# A nanobody against a Desulfobulbaceae SmpA/OmlA lipoprotein

The target is a lipoprotein SmpA/OmlA domain-containing protein from Desulfobulbaceae.

Target sequence: MRLQYPLRRRLLPLLCGLMLAGCVSAGKDFNVHMVPHIKLHQTTRAQIEQMFGPPWRTGVEDGRQTWSYGTYKYGVSDTLSRDLVVRFDADGTVASYTFNSNYPEDKQL

Starting nanobody, numbered sequentially along the chain: QLQLVESGGGLVQAGGSMRLSCAASRNTDRYIMGWHRQAPGKQRELVAKILFDNPAYADSVKGRFTISRDNTKNTVYLQMNSLKVEDTAVYYCAAKFPSSEDYYWGQGTQVTVSS

Modelled complex:
């Protein structure tokens, strides 16, 4: 799935890279198509790891463990990004999540 | 509402150093924090930005300026070394979510570099 997307849009990422010459990349790719499958207060930490892999960053927010996934490419003027922050309850289920993207193909999610 | 307040600007001789600070009214851990500048008659331009621990710099300031953040104080810094007259501008602190088009801006602080 990911390979078909990047291959079909290789010119777009390459053109974005050219427009962002000297840009910075952070994070790593994750399966954004699984984001709509997260069920609040049901999906477990283990299931999140199965869906998206190990988190790129971990943290704590208001006493809740957070796992972050993200792909960030940015330079002088523009940023191309996807990010997912998952916040867990004490019982290890998802309390809430935030997904943000400016990738055009993500608008249908 | 996120509020940003810059400080540390002023007058400095060319070749000198200055540190700007930007205090945020709440947690900004997931924001792209940045510094932009606007010289008279010019468009506002990016100077430096940081997301998590990953800074990016405009070519004109690489090697001279360093952006950093202290999330325990909700504060972002710009250390400016080897200042040039061309660095004279109003410097603005900015914050945005990575995928958003909406910026939060501070009021700006004047930096004047004299020869």
């Amino acid at each position: 799935m990911r390979l078909q997307y990047p291959l079909r849009r290789r010119l777009l990422p390459l053109l974005c890279g050219l427009m962002l010459a000297g840009c910075v990349s952070a994070g790593k790719d994750f399966n954004v198509h699984m984001v709509p499958h997260i069920k609040l207060h049901q999906t477990t930490r283990a299931q999140i790891e199965q869906m998206f892999g190990p988190p790129w960053r971990t943290g704590v927010e208001d006493g809740r463990q957070t796992w972050s996934y993200g792909t960030y490419k940015y330079g002088v003027s523009d940023t191309l990004s996807r990010d997912l922050v998952v916040r867990f309850d004490a019982d290890g289920t998802v309390a809430s999540y935030t997904f943000n993207s400016n990738y055009p193909e993500d608008k249908q999610l | 509402q996120l509020q940003l307040v810059e400080s540390g600007g002023g007058l400095v001789q060319a070749g000198g150093s200055m540190r700007l600070s930007c205090a945020a009214s709440r947690n900004t851990d997931r924001y792209i924090m940045g510094w932009h500048r606007q010289a008279p008659g010019k468009q506002r331009e990016l100077v430096a930005k940081i997301l998590f621990d990953n800074p990016a710099y405009a070519d004109s300031v690489k090697g001279r300026f360093t952006i950093s953040r202290d999330n325990t104080k909700n504060t972002v810094y710009l250390q400016m070394n080897s200042l040039k007259v061309e660095d004279t501008a109003v410097y603005y602190c900015a914050a945005k979510f990575p995928s958003s088009e909406d910026y939060y801006w501070g009021q700006g602080t004047q930096v004047t570099v004299s020869s």

Every structure and binding outcome here is computed, not measured.

## The CDR3 and CDR1 loops

The first step, E101D in the binder's CDR3, would probably leave predicted binding about where it is. Neither glutamate nor the shorter aspartate keeps a steady contact with the target. The starting design remains the incumbent, the best so far, on which the next substitution is made.

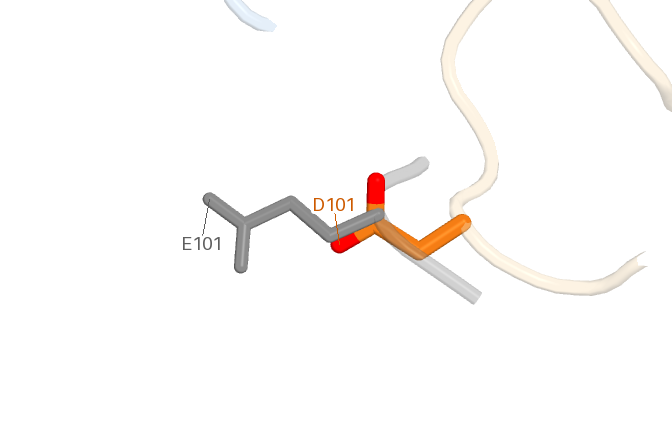
E101D has no target residue near enough to draw; close-ups show the old side chain in gray, the new in orange and any target residues in blue. The close-ups each come from a single predicted structure, whose polar contacts are dashed; some don't hold up in repeat predictions, and the text doesn't count them.

With R30L in CDR1, the binder is predicted to bind less readily. Arg30 rests against target Val85 but lies near the like charge of target Arg87, so leucine looks reasonable. Yet the variant has no reliable pose to explain the loss, and arginine stays.

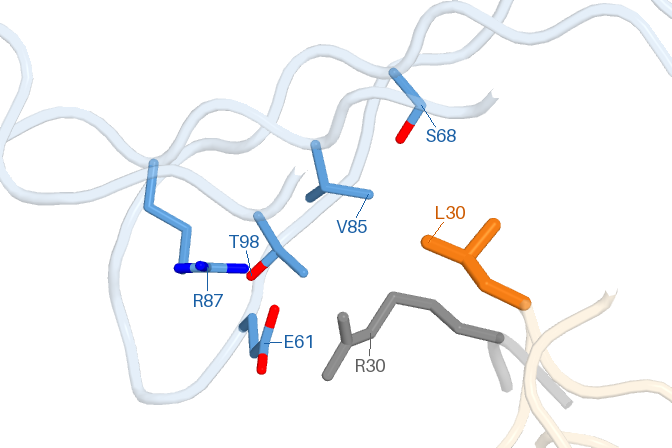
R30L, with target Glu61, Ser68, Val85 and Arg87.

## CDR2 and the surface around target Tyr74

Predicted binding, given N54S, stays about level. Serine gives up the asparagine's contact with target Ala26 but keeps the backbone hydrogen bond to target Tyr74, suggesting that the Ala26 contact matters little. The incumbent is unchanged.

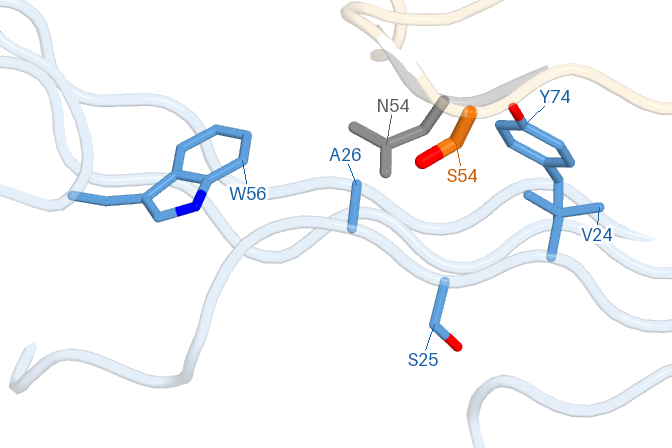
N54S, with target Val24, Ala26 and Tyr74.

F52M is computed to be unfavorable for binding. Binder Phe52 lies against target Trp56, Arg57 and Tyr72, whose flat rings and guanidinium are natural partners for an aromatic side chain. Methionine is hydrophobic but flexible and ringless; its placement is uncertain, and it is dropped.

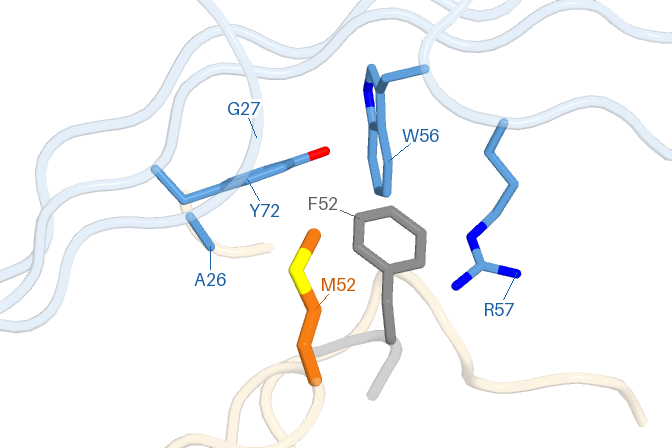
F52M, with target Trp56, Arg57 and Tyr72.

F52G would also be expected to compromise binding. Glycine removes the side chain that meets those same target residues and may loosen the loop. No dependable pose emerges, and Phe52 stays.

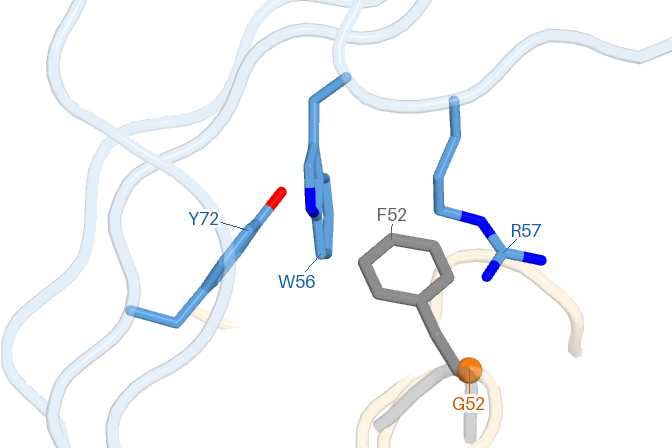
F52G laid onto the earlier design's pose, with target Trp56, Arg57 and Tyr72.

Carrying A56L, the binder is predicted to bind far more readily, and this becomes the incumbent. Alanine touches target Val24 and Tyr74; leucine keeps both and reaches Gly75 and Val76, probably covering more of this largely nonpolar patch. Binder Lys49 also gains a hydrogen bond to the target's Val76 backbone, and binder Arg30 no longer sits near target Arg87.

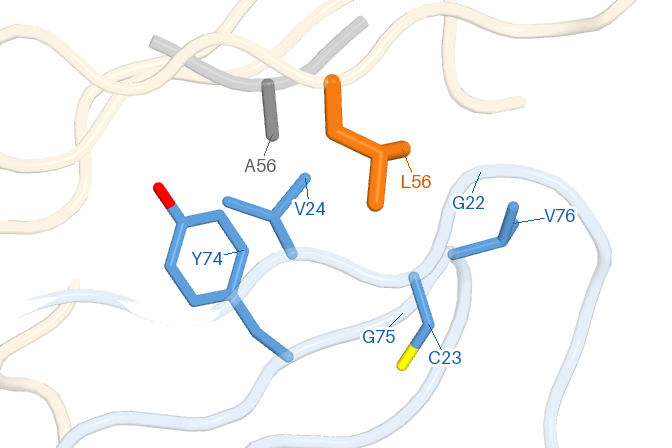
A56L, with target Val24, Tyr74, Gly75 and Val76.

Modelled binding drops sharply with L56M, so leucine stays. Methionine touches the same target residues, and contacts even appear elsewhere: binder Arg30 forms a salt bridge with target Glu61, while binder Asn54 and Phe97 meet target Val24 and Asp83, respectively. The contacts do not explain the loss, though leucine's branched shape may fit better.

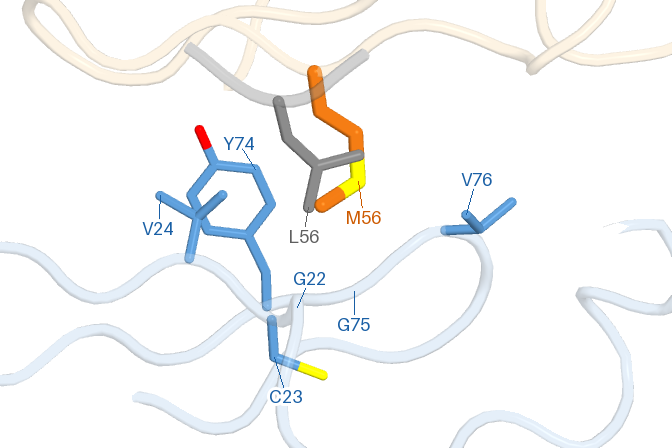
L56M, with target Val24, Tyr74, Gly75 and Val76.

## CDR3 and CDR2 along the target's strands

S99T is predicted to be unfavorable and is set aside. In CDR3, Ser99 makes a backbone hydrogen bond to target Ser81 and nestles against target Asn100, Ser101 and Asn102. Threonine still touches Ser81 but loses that bond and the Asn102 contact, as though its extra methyl has too little room.

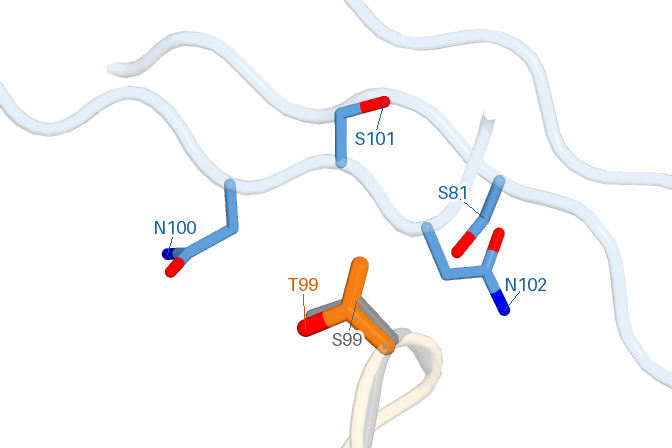
S99T, with target Ser81, Asn100, Ser101 and Asn102.

N54L would be expected to weaken binding. Leucine leans on target Val24 and Ala26, and binder Arg30 gains a salt bridge to target Glu61, but the backbone hydrogen bond from position 54 to target Tyr74 disappears. The added contacts apparently do not make up for replacing asparagine, which is retained.

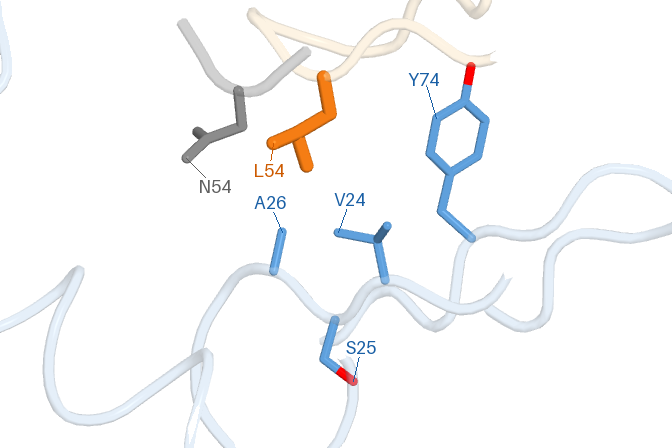
N54L, with target Val24, Ala26 and Tyr74.

With L56H, the binder is modelled as binding far less readily, and no trustworthy pose is found. A polar imidazole is probably a poor replacement for leucine against target Val24, Tyr74, Gly75 and Val76. The incumbent stands.

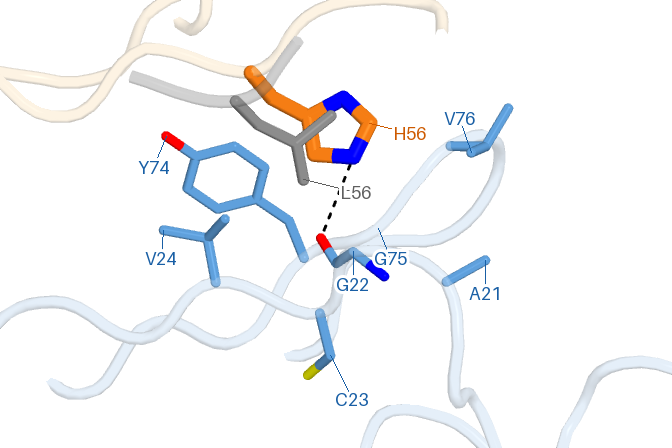
L56H, with target Val24, Tyr74, Gly75 and Val76.

Computed binding, given S99K, falls steeply, and serine stays. The variant cannot be placed with confidence, but taken with threonine it suggests that the space by target Ser81 and Asn100 to Asn102 suits a small residue, whereas lysine is long and charged.

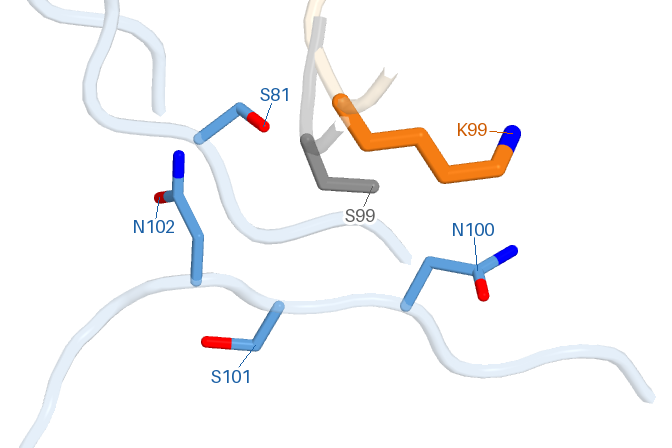
S99K, with target Ser81, Asn100, Ser101 and Asn102.

F52E is strongly unfavorable for predicted binding and is discarded. Glutamate might in principle pair with target Arg57, but no settled pose supports that. More likely it costs the ring's packing and puts a charge beside target Trp56 and Tyr72.

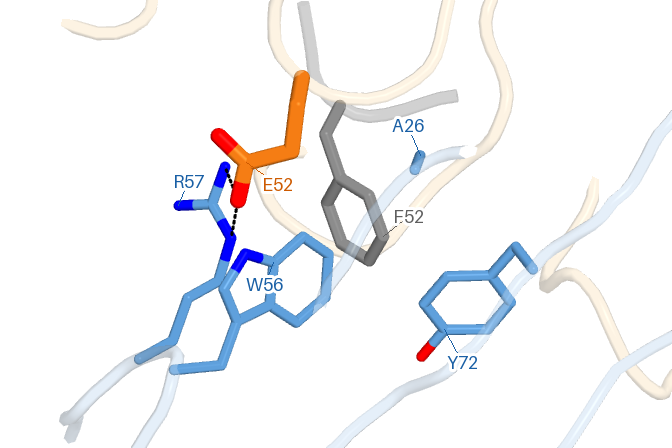
F52E, with target Trp56, Arg57 and Tyr72.

N54I would be expected to compromise binding. Isoleucine keeps the backbone hydrogen bond to target Tyr74 and presses against that residue, which gains a contact with binder Ile32 and backbone hydrogen bonds with binder Lys49 and Ile50. However, binder Leu56 loses target Val24. Both bulky hydrophobes tried at 54 thus cost an existing interaction, which may be why asparagine prevails.

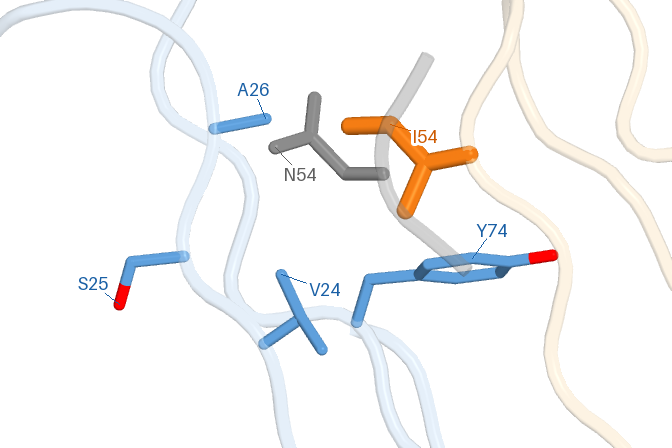
N54I, with target Val24, Ala26 and Tyr74.

## CDR3 and CDR1 near target Asp83 and Val85

Bearing F97Y, the binder is predicted to bind more readily, and A56L+F97Y becomes the incumbent. Binder Phe97 touches target Asn100; tyrosine keeps that contact while also meeting target Asp83 and hydrogen bonding to it. A hydroxyl is a good donor for a carboxylate, which plausibly explains the gain. Binder Asn54 also picks up target Val24.

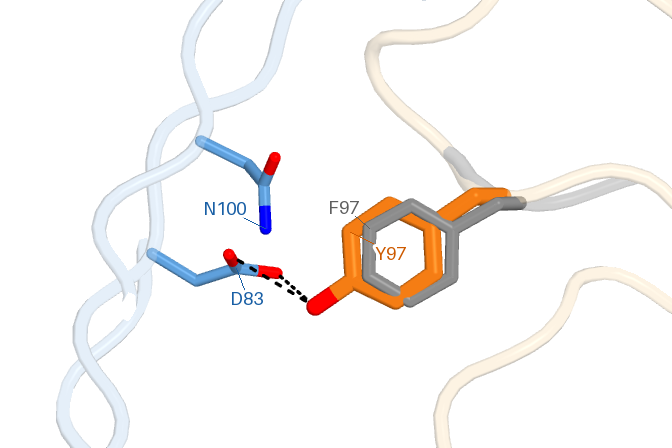
F97Y, with target Asp83 and Asn100.

Predicted binding drops with R30N. In the incumbent, Arg30 hydrogen bonds to target Ser68 and lies against target Val85. Asparagine trades both for a hydrogen bond to target Arg57, while binder Phe52 gains target Ala26. The shorter side chain seems unable to reach the old partners, and arginine stays.

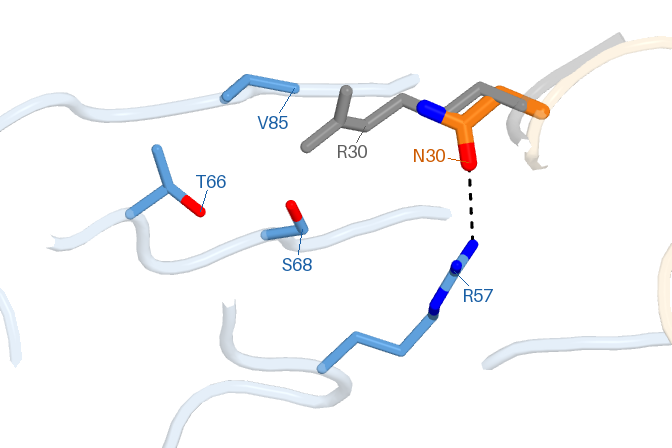
R30N, with target Arg57, Ser68 and Val85.

P98L is modelled as unfavorable and is not kept. Leucine retains proline's contact with target Tyr72 and adds target Asp83, but binder Tyr97 loses its hydrogen bond there. Binder Arg30 shifts from target Val85 to Asp83, near the like charge of target Arg57, and binder Asn54 loses target Val24. A new salt bridge from binder Asp29 to Arg57 apparently cannot offset the rearrangement.

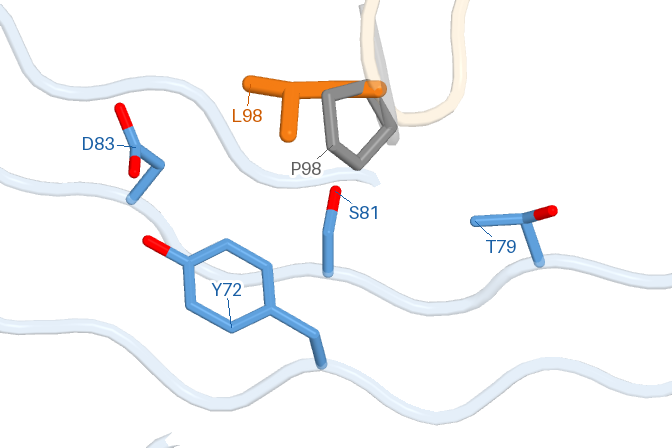
P98L, with target Tyr72, Thr79, Ser81 and Asp83.

## The CDR1 and CDR2 side chains

T28S would be expected to leave binding essentially untouched. Neither threonine nor serine at this CDR1 position holds a lasting contact with the target, so the lost methyl probably matters little. The incumbent keeps threonine.

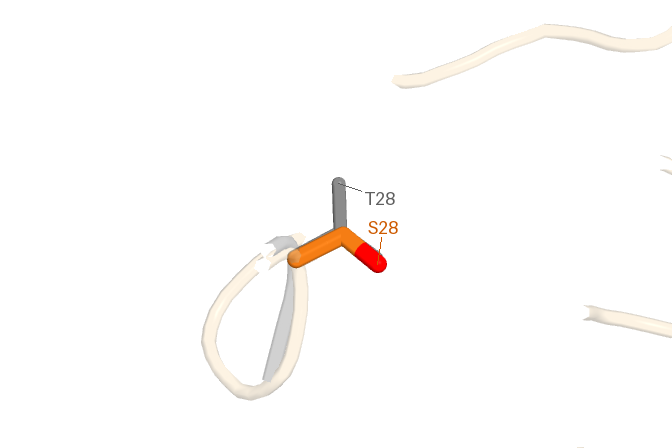
T28S, with no target residue close enough to draw.

With L51F, the binder is computed to bind less readily, so leucine remains. Phenylalanine preserves the contacts with target Tyr72 and Tyr74, including the backbone hydrogen bond to the latter. Binder Asn54 now leans on Tyr74, but binder Leu56 loses target Val24, suggesting that the larger ring nudges CDR2 out of its fit.

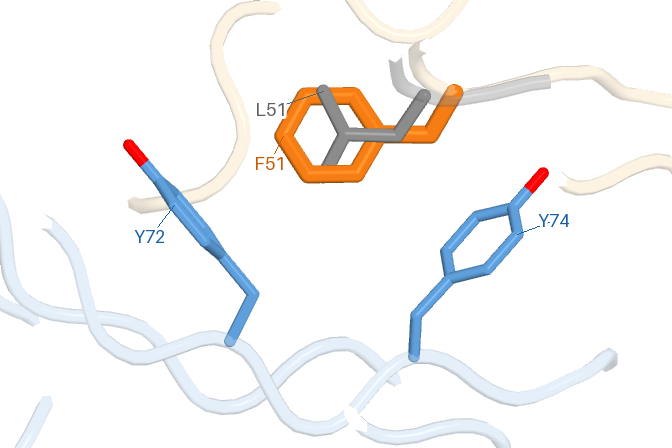
L51F, with target Tyr72 and Tyr74.

Predicted binding, given R30L on this incumbent, drops sharply. Leucine loses the hydrogen bond to target Ser68 and only grazes target Arg57 and Val85, although binder Phe52 gains target Ala26. As with asparagine, the likely lesson is that the site favors arginine's reach together with its polar tip.

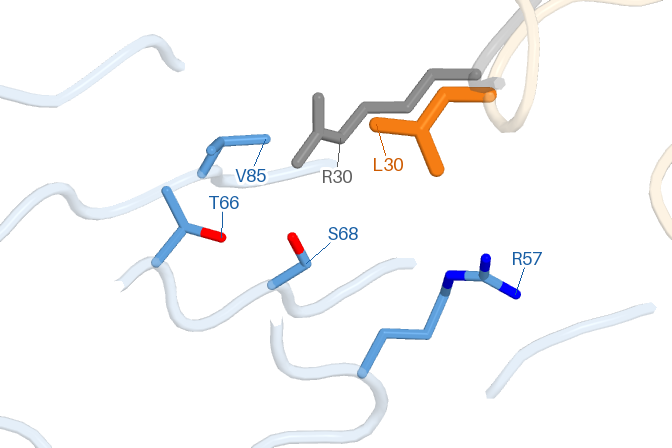
R30L, with target Arg57, Ser68 and Val85.

## The whole interface

The best design is A56L+F97Y, predicted to bind far better than the start and with a confidently modelled interface.

Final sequence: QLQLVESGGGLVQAGGSMRLSCAASRNTDRYIMGWHRQAPGKQRELVAKILFDNPLYADSVKGRFTISRDNTKNTVYLQMNSLKVEDTAVYYCAAKYPSSEDYYWGQGTQVTVSS

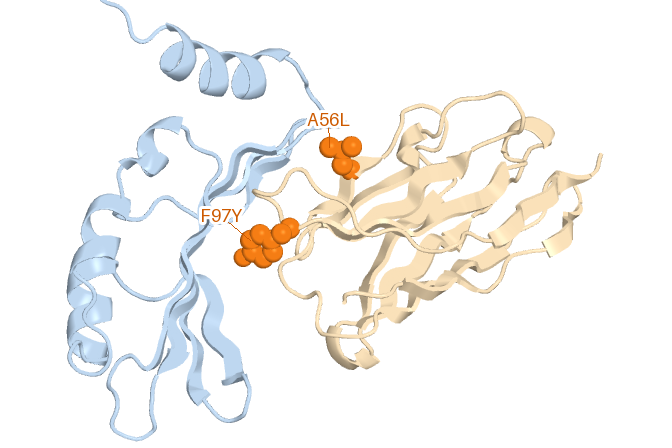
The final complex, with the target pale blue, the binder pale orange and the A56L+F97Y side chains as orange spheres.

The predictions favor a binder that covers the target's Tyr72 to Val76 stretch with well-fitted hydrophobic side chains and backbone hydrogen bonds. Leucine is preferred at binder position 56, where it also reaches target Val24, and at 51. Position 52 favors phenylalanine against target Trp56, Arg57 and Tyr72, and 54 a small polar residue. Binder Ile32, Leu46 and Lys49 also make contacts, but their alternatives are untested.

In the other loops, the predictions favor tyrosine at 97 to bond with target Asp83, proline at 98, a compact serine at 99, and arginine at 30 to span target Ser68 and Val85. Conservative substitutions at 28 and 101 make little difference. The models argue against removing the ring at 52, shortening 30, putting methionine or histidine at 56, and adding bulk at 51, 54, 98 or 99, even where that bulk brings new contacts.